User: The target is an AraC-type transcriptional regulator from Pseudomonadota: SNAGSQPKLTEAVSLMEANIEEPLSTDDIAYYVGVSRRQLERLFKQYLGTVPSKYYLELRLNRARQLLQQTSKSIVQIGLACGFSSGPHFSSTYRNHFNITPREERAQRAQPG

The starting antibody Fv is: VH: QVQLVQSGAEVKKPGSSVKVSCKASGGSISDFLVSWVRQAPGQGLEWMGWIDPDDGNTNYAQKFQGRVIITADESSNTAYMELNSLKSEDTAVYYCAKVPLSNEYDDDPGLRQVFTIWGQGTMVTVSS VL: DIVLTQTPLSLPVSLGDQASISCRSSQSLLDILGYNNLHWYLQKPGQSPKLLIYKASNRFSGVPDRFSGSGSGTDFTLKISRVEAEDLGVYFCSQRTLLPPYTFGAGTKLELK

Backbone model:
């Protein structure tokens, strides 16, 4: 059942998914979905266990991982496509989250089929 | 490090209510969500609901909506689950469980929304 | 509701055997952050459940390395490389995706032949 359904949370996550290259601020997301920033933060805490900005960063990093595994785009191009303003910042943030660098991630992938 | 200790076994008549307590130690109950899960004798596990003790907000499984009330008291570091209008099929062991939030176990974000620590369980027997 | 189907429901073993338990989900448990939201718990006789494996393949603190989890999407496996007496009990898979209800498999009883 959907007894615990949270349509405003669902809208916020969808908005993040649609805005990977140009990330929205937490205030903008709250505004667009029609809740206060505090209400948005409560929804993320209680249903996702984290804060909106951290969740959004993790979403963008997972998208970057998919691009590293599935494409031949440069590391710089992938960082930009996922909303990172600099290659070094992207690489350090990626490593902090996944415990490997983007270069190492790419080196581990299987040959394209 | 966090431990959850529950109140003792209860025997209840149909139509009555039961209130089970879950006291946290080794950490503040306000730093995590508390879920309640039950297990009928010889059966599997069934999620009942959760509470965020920090603000009192709750979420209940549809099956228990209208019969379950989950509360928390920060001053005693204790969560409670009350189940009303008891029936014989409510005979079960009732567990509380910790659900980590990002400000705890931040070294491993994979532990968010996982039942990491369970209370010892409280047997509730409903018999006429 | 997401249904989790465990097989087998009873698994007789001798100590030292390898054991393998399957959990199949009615829907994909892979989320947009890249986590497979499938977890394994062990309930020893007379005890509460204890977390073994979270997010498909990560061993929880204190869990011996003879336990390993694998799988993605809808099909997941828990393996015990060499069964010890302390491993006997009922194993449950569980899912906790974005929205309730959170569900469990029916359990697999690991017992001596």
């Amino acid at each position: 059942s959907n007894a615990g359904s949270q349509p405003k949370l669902t809208e916020a996550v969808s908005l993040m998914e649609a805005n990977i290259e140009e990330p929205l601020s937490t205030d903008d997301i709250a505004y667009y979905v029609g809740v206060s920033r505090r209400q948005l933060e409560r929804l993320f805490k209680q249903y996702l266990g984290t804060v909106p900005s951290k969740y959004y960063l993790e979403l963008r990093l997972n998208r970057a991982r998919q691009l590293l595994q599935q494409t031949s785009k440069s590391i710089v191009q992938i960082g930009l496509a996922c909303g990172f303003s600099s290659g070094p910042h992207f690489s350090s943030t990626y490593r902090n989250h996944f415990n490997i660098t983007p270069r190492e991630e790419r080196a581990q992938r299987a040959q394209p089929g | 490090q966090v431990q959850l200790v529950q109140s003792g076994a209860e025997v209840k008549k149909p139509g009555s209510s039961v209130k089970v307590s879950c006291k946290a130690s080794g950490g503040s109950i306000s730093d995590f969500l508390v879920s309640w899960v039950r297990q009928a004798p010889g059966q599997g596990l069934e999620w009942m609901g959760w509470i965020d003790p920090d603000d009192g907000n709750t979420n209940y499984a549809q099956k228990f909506q209208g019969r379950v009330i989950i509360t928390a008291d920060e001053s005693s570091n204790t969560a409670y689950m009350e189940l009303n209008s008891l029936k014989s099929e409510d005979t079960a062991v009732y567990y509380c469980a910790k659900v980590p939030l990002s400000n705890e176990y931040d070294d491993d974000p994979g532990l968010r929304q996982v039942f990491t620590i369970w209370g010892q369980g409280t047997m509730v027997t409903v018999s006429s | 509701d997401i249904v989790l189907t465990q097989t087998p429901l009873s698994l007789p073993v001798s100590l030292g055997d390898q054991a393998s338990i399957s959990c199949r989900s009615s829907q994909s448990l892979l989320d947009i952050l890249g986590y497979n939201n499938l977890h394994w718990y062990l309930q020893k006789p007379g005890q509460s459940p204890k977390l073994l494996i979270y997010k498909a393949s990560n061993r929880f603190s204190g869990v011996p390395d003879r336990f390993s989890g694998s799988g993605s999407g809808t099909d997941f496996t828990l393996k015990i490389s060499r069964v010890e007496a302390e491993d006997l009990g009922v194993y449950f898979c569980s899912q906790r995706t974005l929205l309730p209800p959170y569900t469990f498999g029916a359990g697999t009883k690991l017992e001596l032949k």

How does it sit?

Model: All structures and outcomes here are computed, not measured, and numbering runs sequentially along each chain. Heavy-chain CDR-H2 meets target K45, Q46 and Y47, while CDR-H3 crosses G49 and T50 to reach E58. Light-chain CDR-L1 lies against target Y55, E58 and L59, and CDR-L3 touches L48 and the N-terminus.

User: Heavy-chain S102 touches target T50 and bonds backbone-to-backbone with G49. Heavy-chain Q113 touches L48 and hydrogen-bonds to Y47's backbone. Would S102D with Q113L bind less well than the start?

Model: No, it is predicted to bind better and becomes the current lead. D102 keeps the G49 bond and adds a salt bridge to target K54, despite nearby E58. L113 gives up the hydrogen bond but stays against L48. Charge pairing and hydrophobic contact may both help.

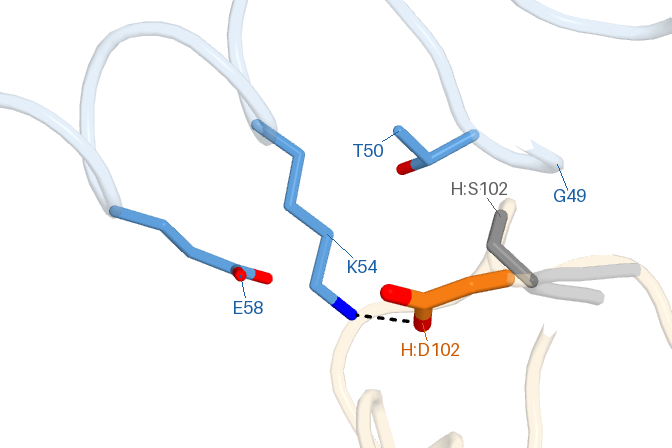
Heavy-chain S102D beside target G49, T50, K54 and E58, with the old side chain gray, the new orange and target residues blue. In every panel, a dashed line is a polar contact in that particular model; the description keeps to bonds found in a majority of the models.

User: Light-chain L33 rests against target Y55, E58 and L59. Is it true that L33F leaves binding unaffected?

Model: No, predicted binding drops sharply, with no reliable placement on the target. The ring is probably too bulky here.

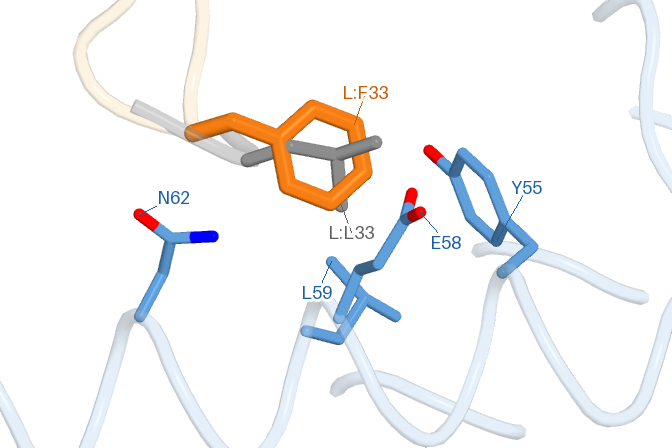
Light-chain L33F with target Y55, E58, L59 and N62.

User: Consider heavy-chain W50H with light-chain R96S. W50 grazes target Q46, and R96 hydrogen-bonds to Y47's backbone. Does this raise, lower or preserve binding?

Model: It lowers predicted binding greatly, leaving the pose uncertain. Serine is probably too short for that bond, though the smaller histidine ring could also matter.

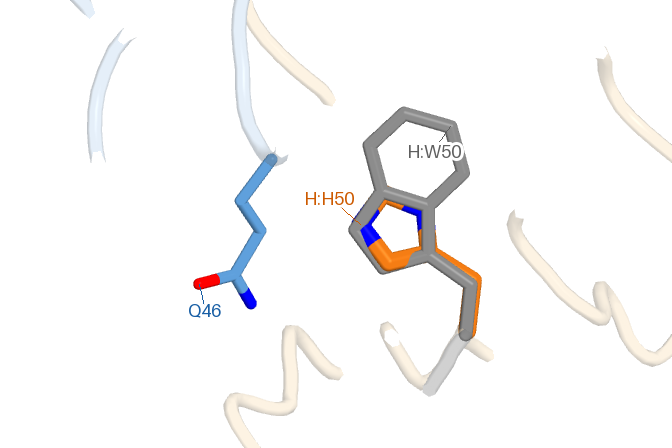
Heavy-chain W50H near target Q46, overlaid on the earlier pose.

User: Heavy-chain R112 touches target G49 and T50 and salt-bridges E58, while heavy-chain L113 contacts L48. Would R112V with L113F bind less well than the current lead?

Model: Yes, far less well in the prediction, with no dependable pose. Valine cannot form the salt bridge, and phenylalanine may crowd L48.

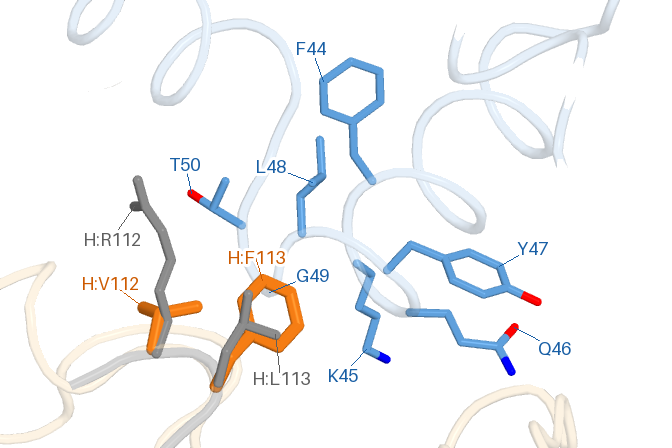
Heavy-chain R112V and L113F along target F44 to T50, overlaid on the earlier pose.

User: Heavy-chain L33 brushes target K45 and Q46, and heavy-chain Y105 hydrogen-bonds to target N96. Would L33Y with Y105W leave binding unaffected?

Model: No, expected binding falls steeply, and the docking becomes uncertain. Both side chains grow, so crowding at either is plausible.

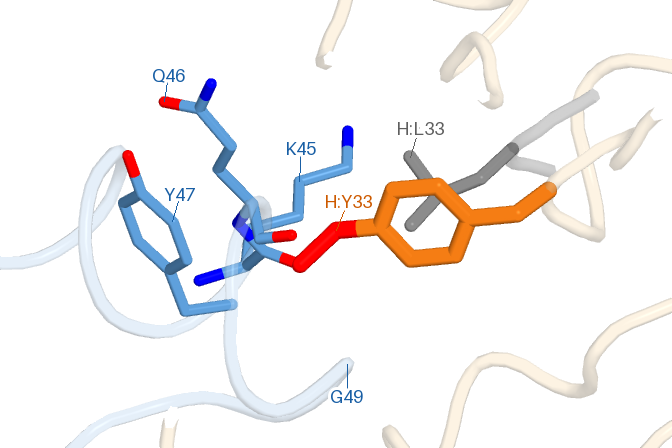
Heavy-chain L33Y with target K45, Q46, Y47 and G49.

User: Consider heavy-chain D52Q with light-chain L33W. D52 salt-bridges target K45, and L33 meets Y55, E58 and L59. Which way does binding go?

Model: Far down, by prediction, with no trustworthy pose. Tryptophan probably repeats phenylalanine's size problem, and losing the charge facing K45 may contribute.

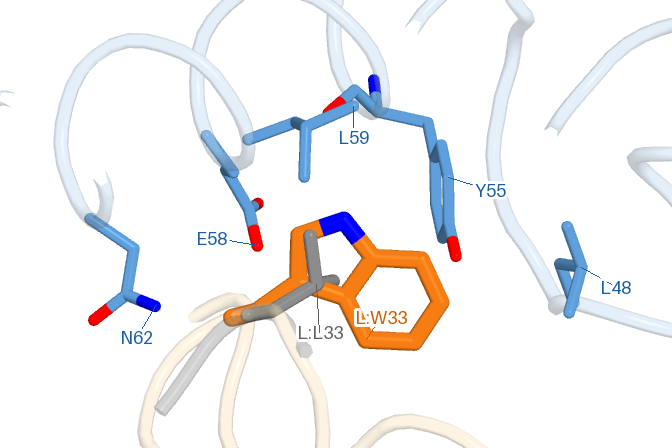
Light-chain L33W with target L48, Y55, E58, L59 and N62, overlaid on the earlier pose.

User: Heavy-chain L101 touches target K45 and G49, light-chain L33 touches Y55, E58 and L59, and light-chain L99 touches Y47. Would combining L101M, L33P and L99W weaken binding?

Model: No, it is predicted to bind about as well, so the current lead stays. M101 loses G49 and P33 loses L59, while W99 adds target N2, Q6 and L9. Gains may offset losses, and compact proline seems to fit where aromatic rings do not.

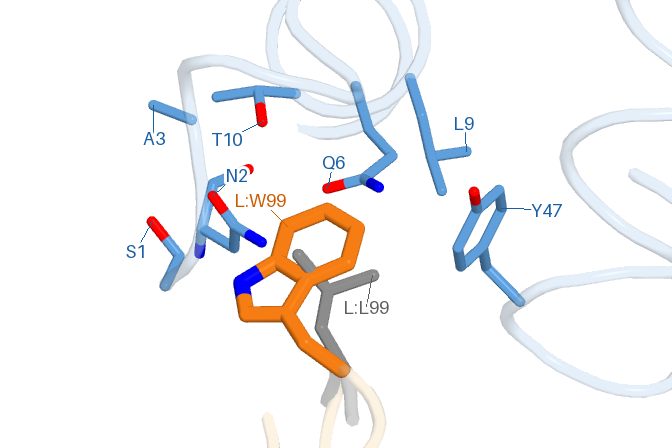
Light-chain L99W with target N2, Q6, L9 and Y47.

User: Heavy-chain D102 bonds to target G49 and T50 and pairs with K54, while heavy-chain R112 pairs with E58. Is binding unaffected by D102E with R112F?

Model: No, modelled binding drops heavily, and no convincing pose emerges. The E58 salt bridge is again impossible, and the longer glutamate may also fit poorly.

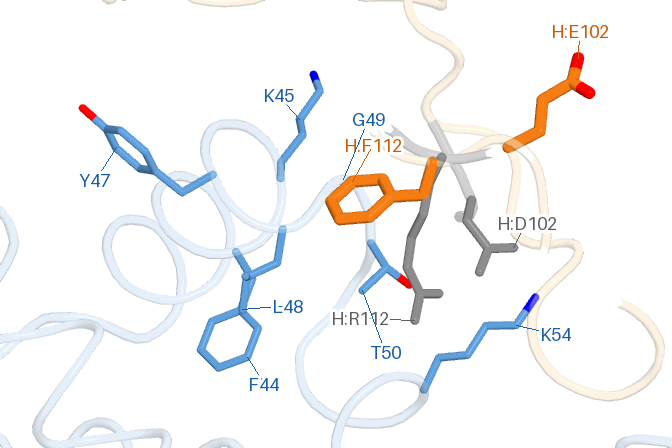
Heavy-chain D102E and R112F near target G49, T50 and K54, overlaid on the earlier pose.

User: Consider heavy-chain D107L, where the aspartate only skims target K54. Does it raise, lower or preserve binding?

Model: It roughly preserves predicted binding and is not carried forward. Leucine makes no lasting target contact, suggesting a peripheral position.

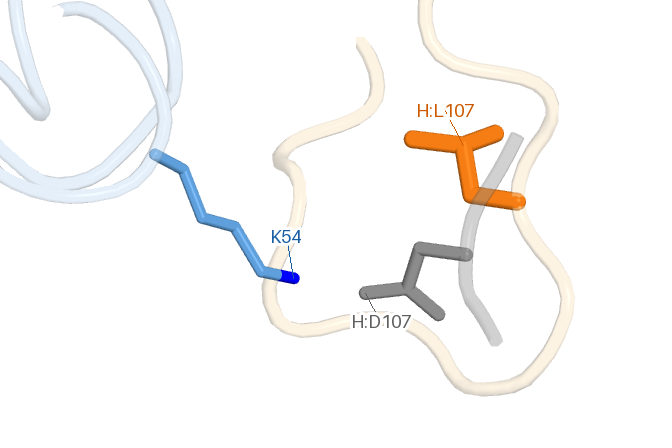
Heavy-chain D107L with target K54.

User: Heavy-chain R112 salt-bridges target E58, and light-chain Y35 hydrogen-bonds to it. Would R112Y with Y35W bind less well?

Model: Yes, much less well as computed, without a reliable pose. Both partners of E58 change together. Every variant replacing R112 fares badly, which suggests its charge matters, though none tests it alone.

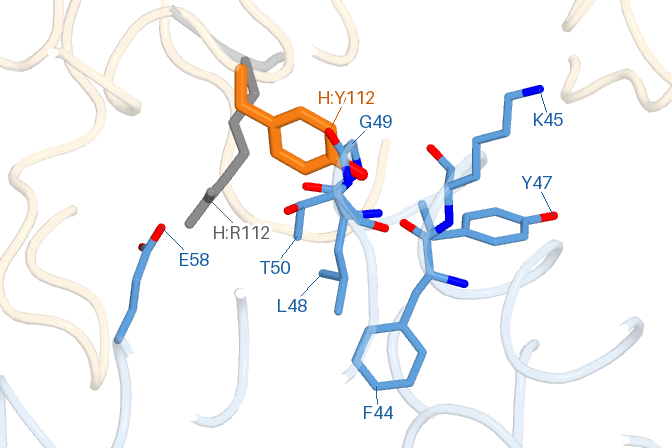
Heavy-chain R112Y near target G49, T50 and E58, overlaid on the earlier pose.

User: Light-chain I32 touches target E17 and L59, and its backbone hydrogen-bonds to N62. Is it true that I32L leaves binding unaffected?

Model: No, predicted binding rises, making this the current lead. L32 keeps E17 and N62 but loses L59, so the contacts do not explain the gain.

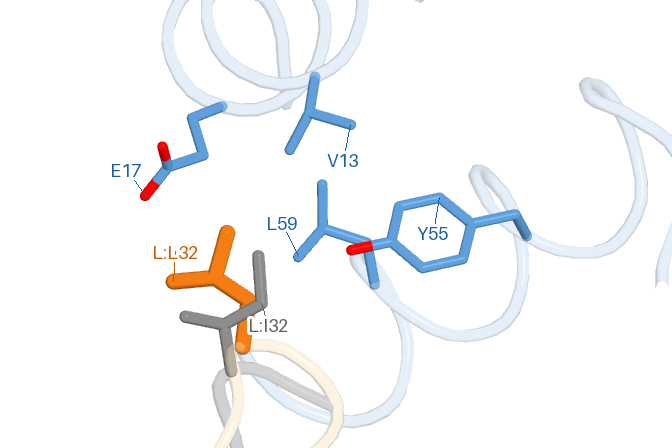
Light-chain I32L with target V13, E17, Y55 and L59.

User: Consider heavy-chain V99I, Y105G and F115L together. None of these positions steadily touches the target in the current lead. What happens to binding?

Model: It is predicted to rise, and all three are carried forward. They still make no steady contact, but heavy-chain W50 regains contact with target Y47, and D52 its hydrogen bond to Q46. CDR-H3 may settle differently, though no single replacement can be credited.

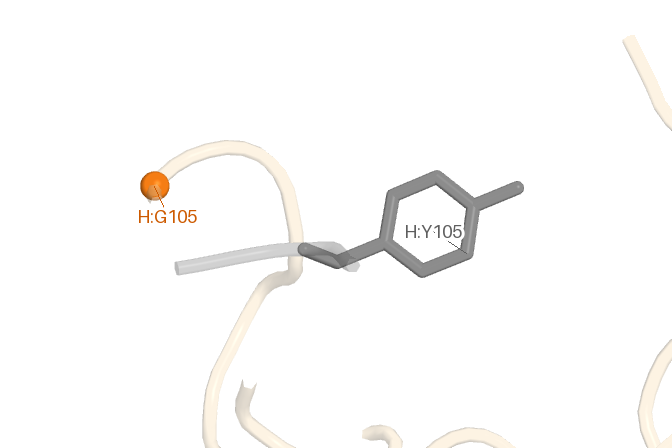
Heavy-chain Y105G, with the old binder overlaid on the new pose and no target residue near enough to draw.

User: Heavy-chain D54 salt-bridges target K45, and light-chain L98 lightly touches Y47 and L48. Would D54E with L98F bind less well?

Model: No, it is expected to bind better and becomes the current lead. E54 keeps the salt bridge, while F98 lies against target L9, V13 and L48. Covering that hydrophobic patch plausibly helps, but the two effects are not separated.

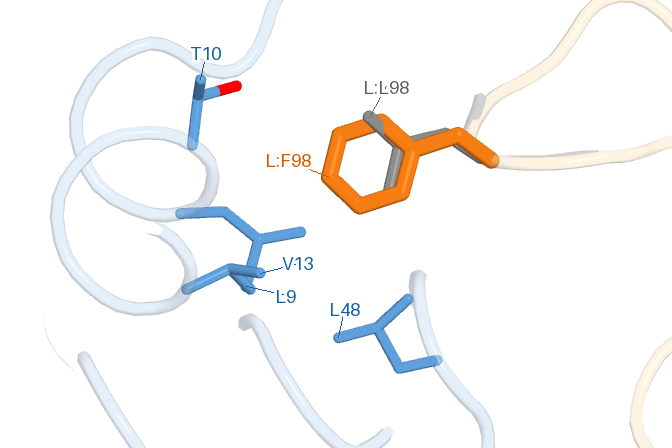
Light-chain L98F with target L9, T10, V13 and L48.

User: Light-chain G34 just reaches target N62. Is binding unaffected by G34N?

Model: No, predicted binding drops, so the current lead stands. N34 hydrogen-bonds to N62, but light-chain L32's backbone bond to it disappears, as does heavy-chain L113's contact with Y47. Glycine may allow a better loop shape.

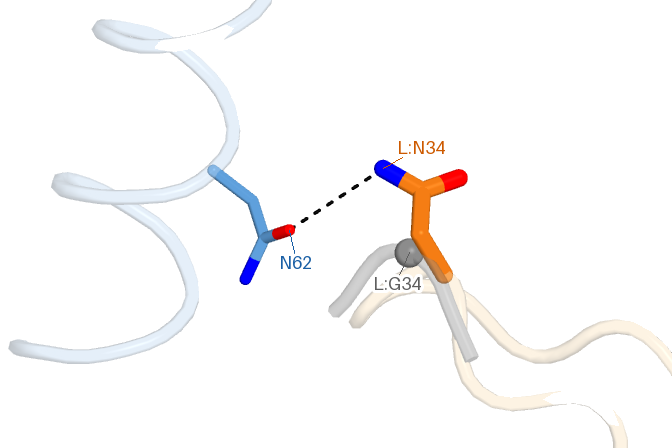
Light-chain G34N with target N62.

User: Which design is best overall?

Model: The one carrying heavy-chain D54E, V99I, S102D, Y105G, Q113L and F115L, plus light-chain I32L and L98F. It is predicted to bind far better than the start, with a confidently modelled interface.

Its sequence is: VH: QVQLVQSGAEVKKPGSSVKVSCKASGGSISDFLVSWVRQAPGQGLEWMGWIDPEDGNTNYAQKFQGRVIITADESSNTAYMELNSLKSEDTAVYYCAKIPLDNEGDDDPGLRLVLTIWGQGTMVTVSS VL: DIVLTQTPLSLPVSLGDQASISCRSSQSLLDLLGYNNLHWYLQKPGQSPKLLIYKASNRFSGVPDRFSGSGSGTDFTLKISRVEAEDLGVYFCSQRTFLPPYTFGAGTKLELK

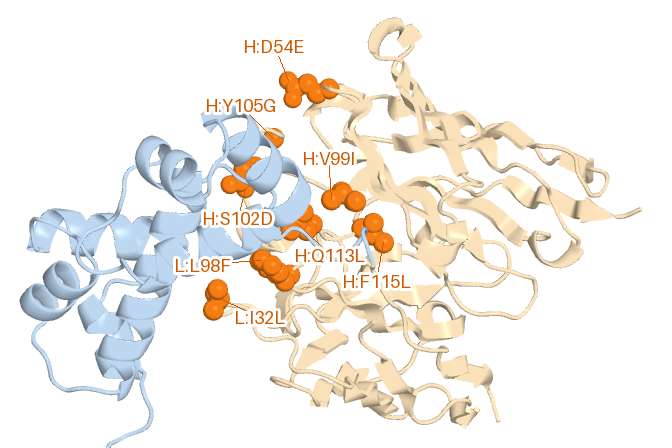
The final complex, target pale blue and binder pale orange, with side chains that differ from the start as orange spheres.

User: What does this target want from a binder?

Model: The predictions favor matched charges: acids at heavy-chain 52 and 54 for target K45, aspartate at heavy-chain 102 for K54, and arginine at heavy-chain 112 for E58. Hydrogen bonds from CDR-H2 and light-chain R96 hold target Q46 and Y47.

They also favor hydrophobic side chains sized to each site: leucine at heavy-chain 113 against target L48, phenylalanine at light-chain 98 against L9, V13 and L48, and leucines at light-chain 32 and 33 around L59.

They argue against aromatics at light-chain 33, asparagine at light-chain 34 and, less certainly because those replacements come in pairs, removing the charges facing K45 and E58.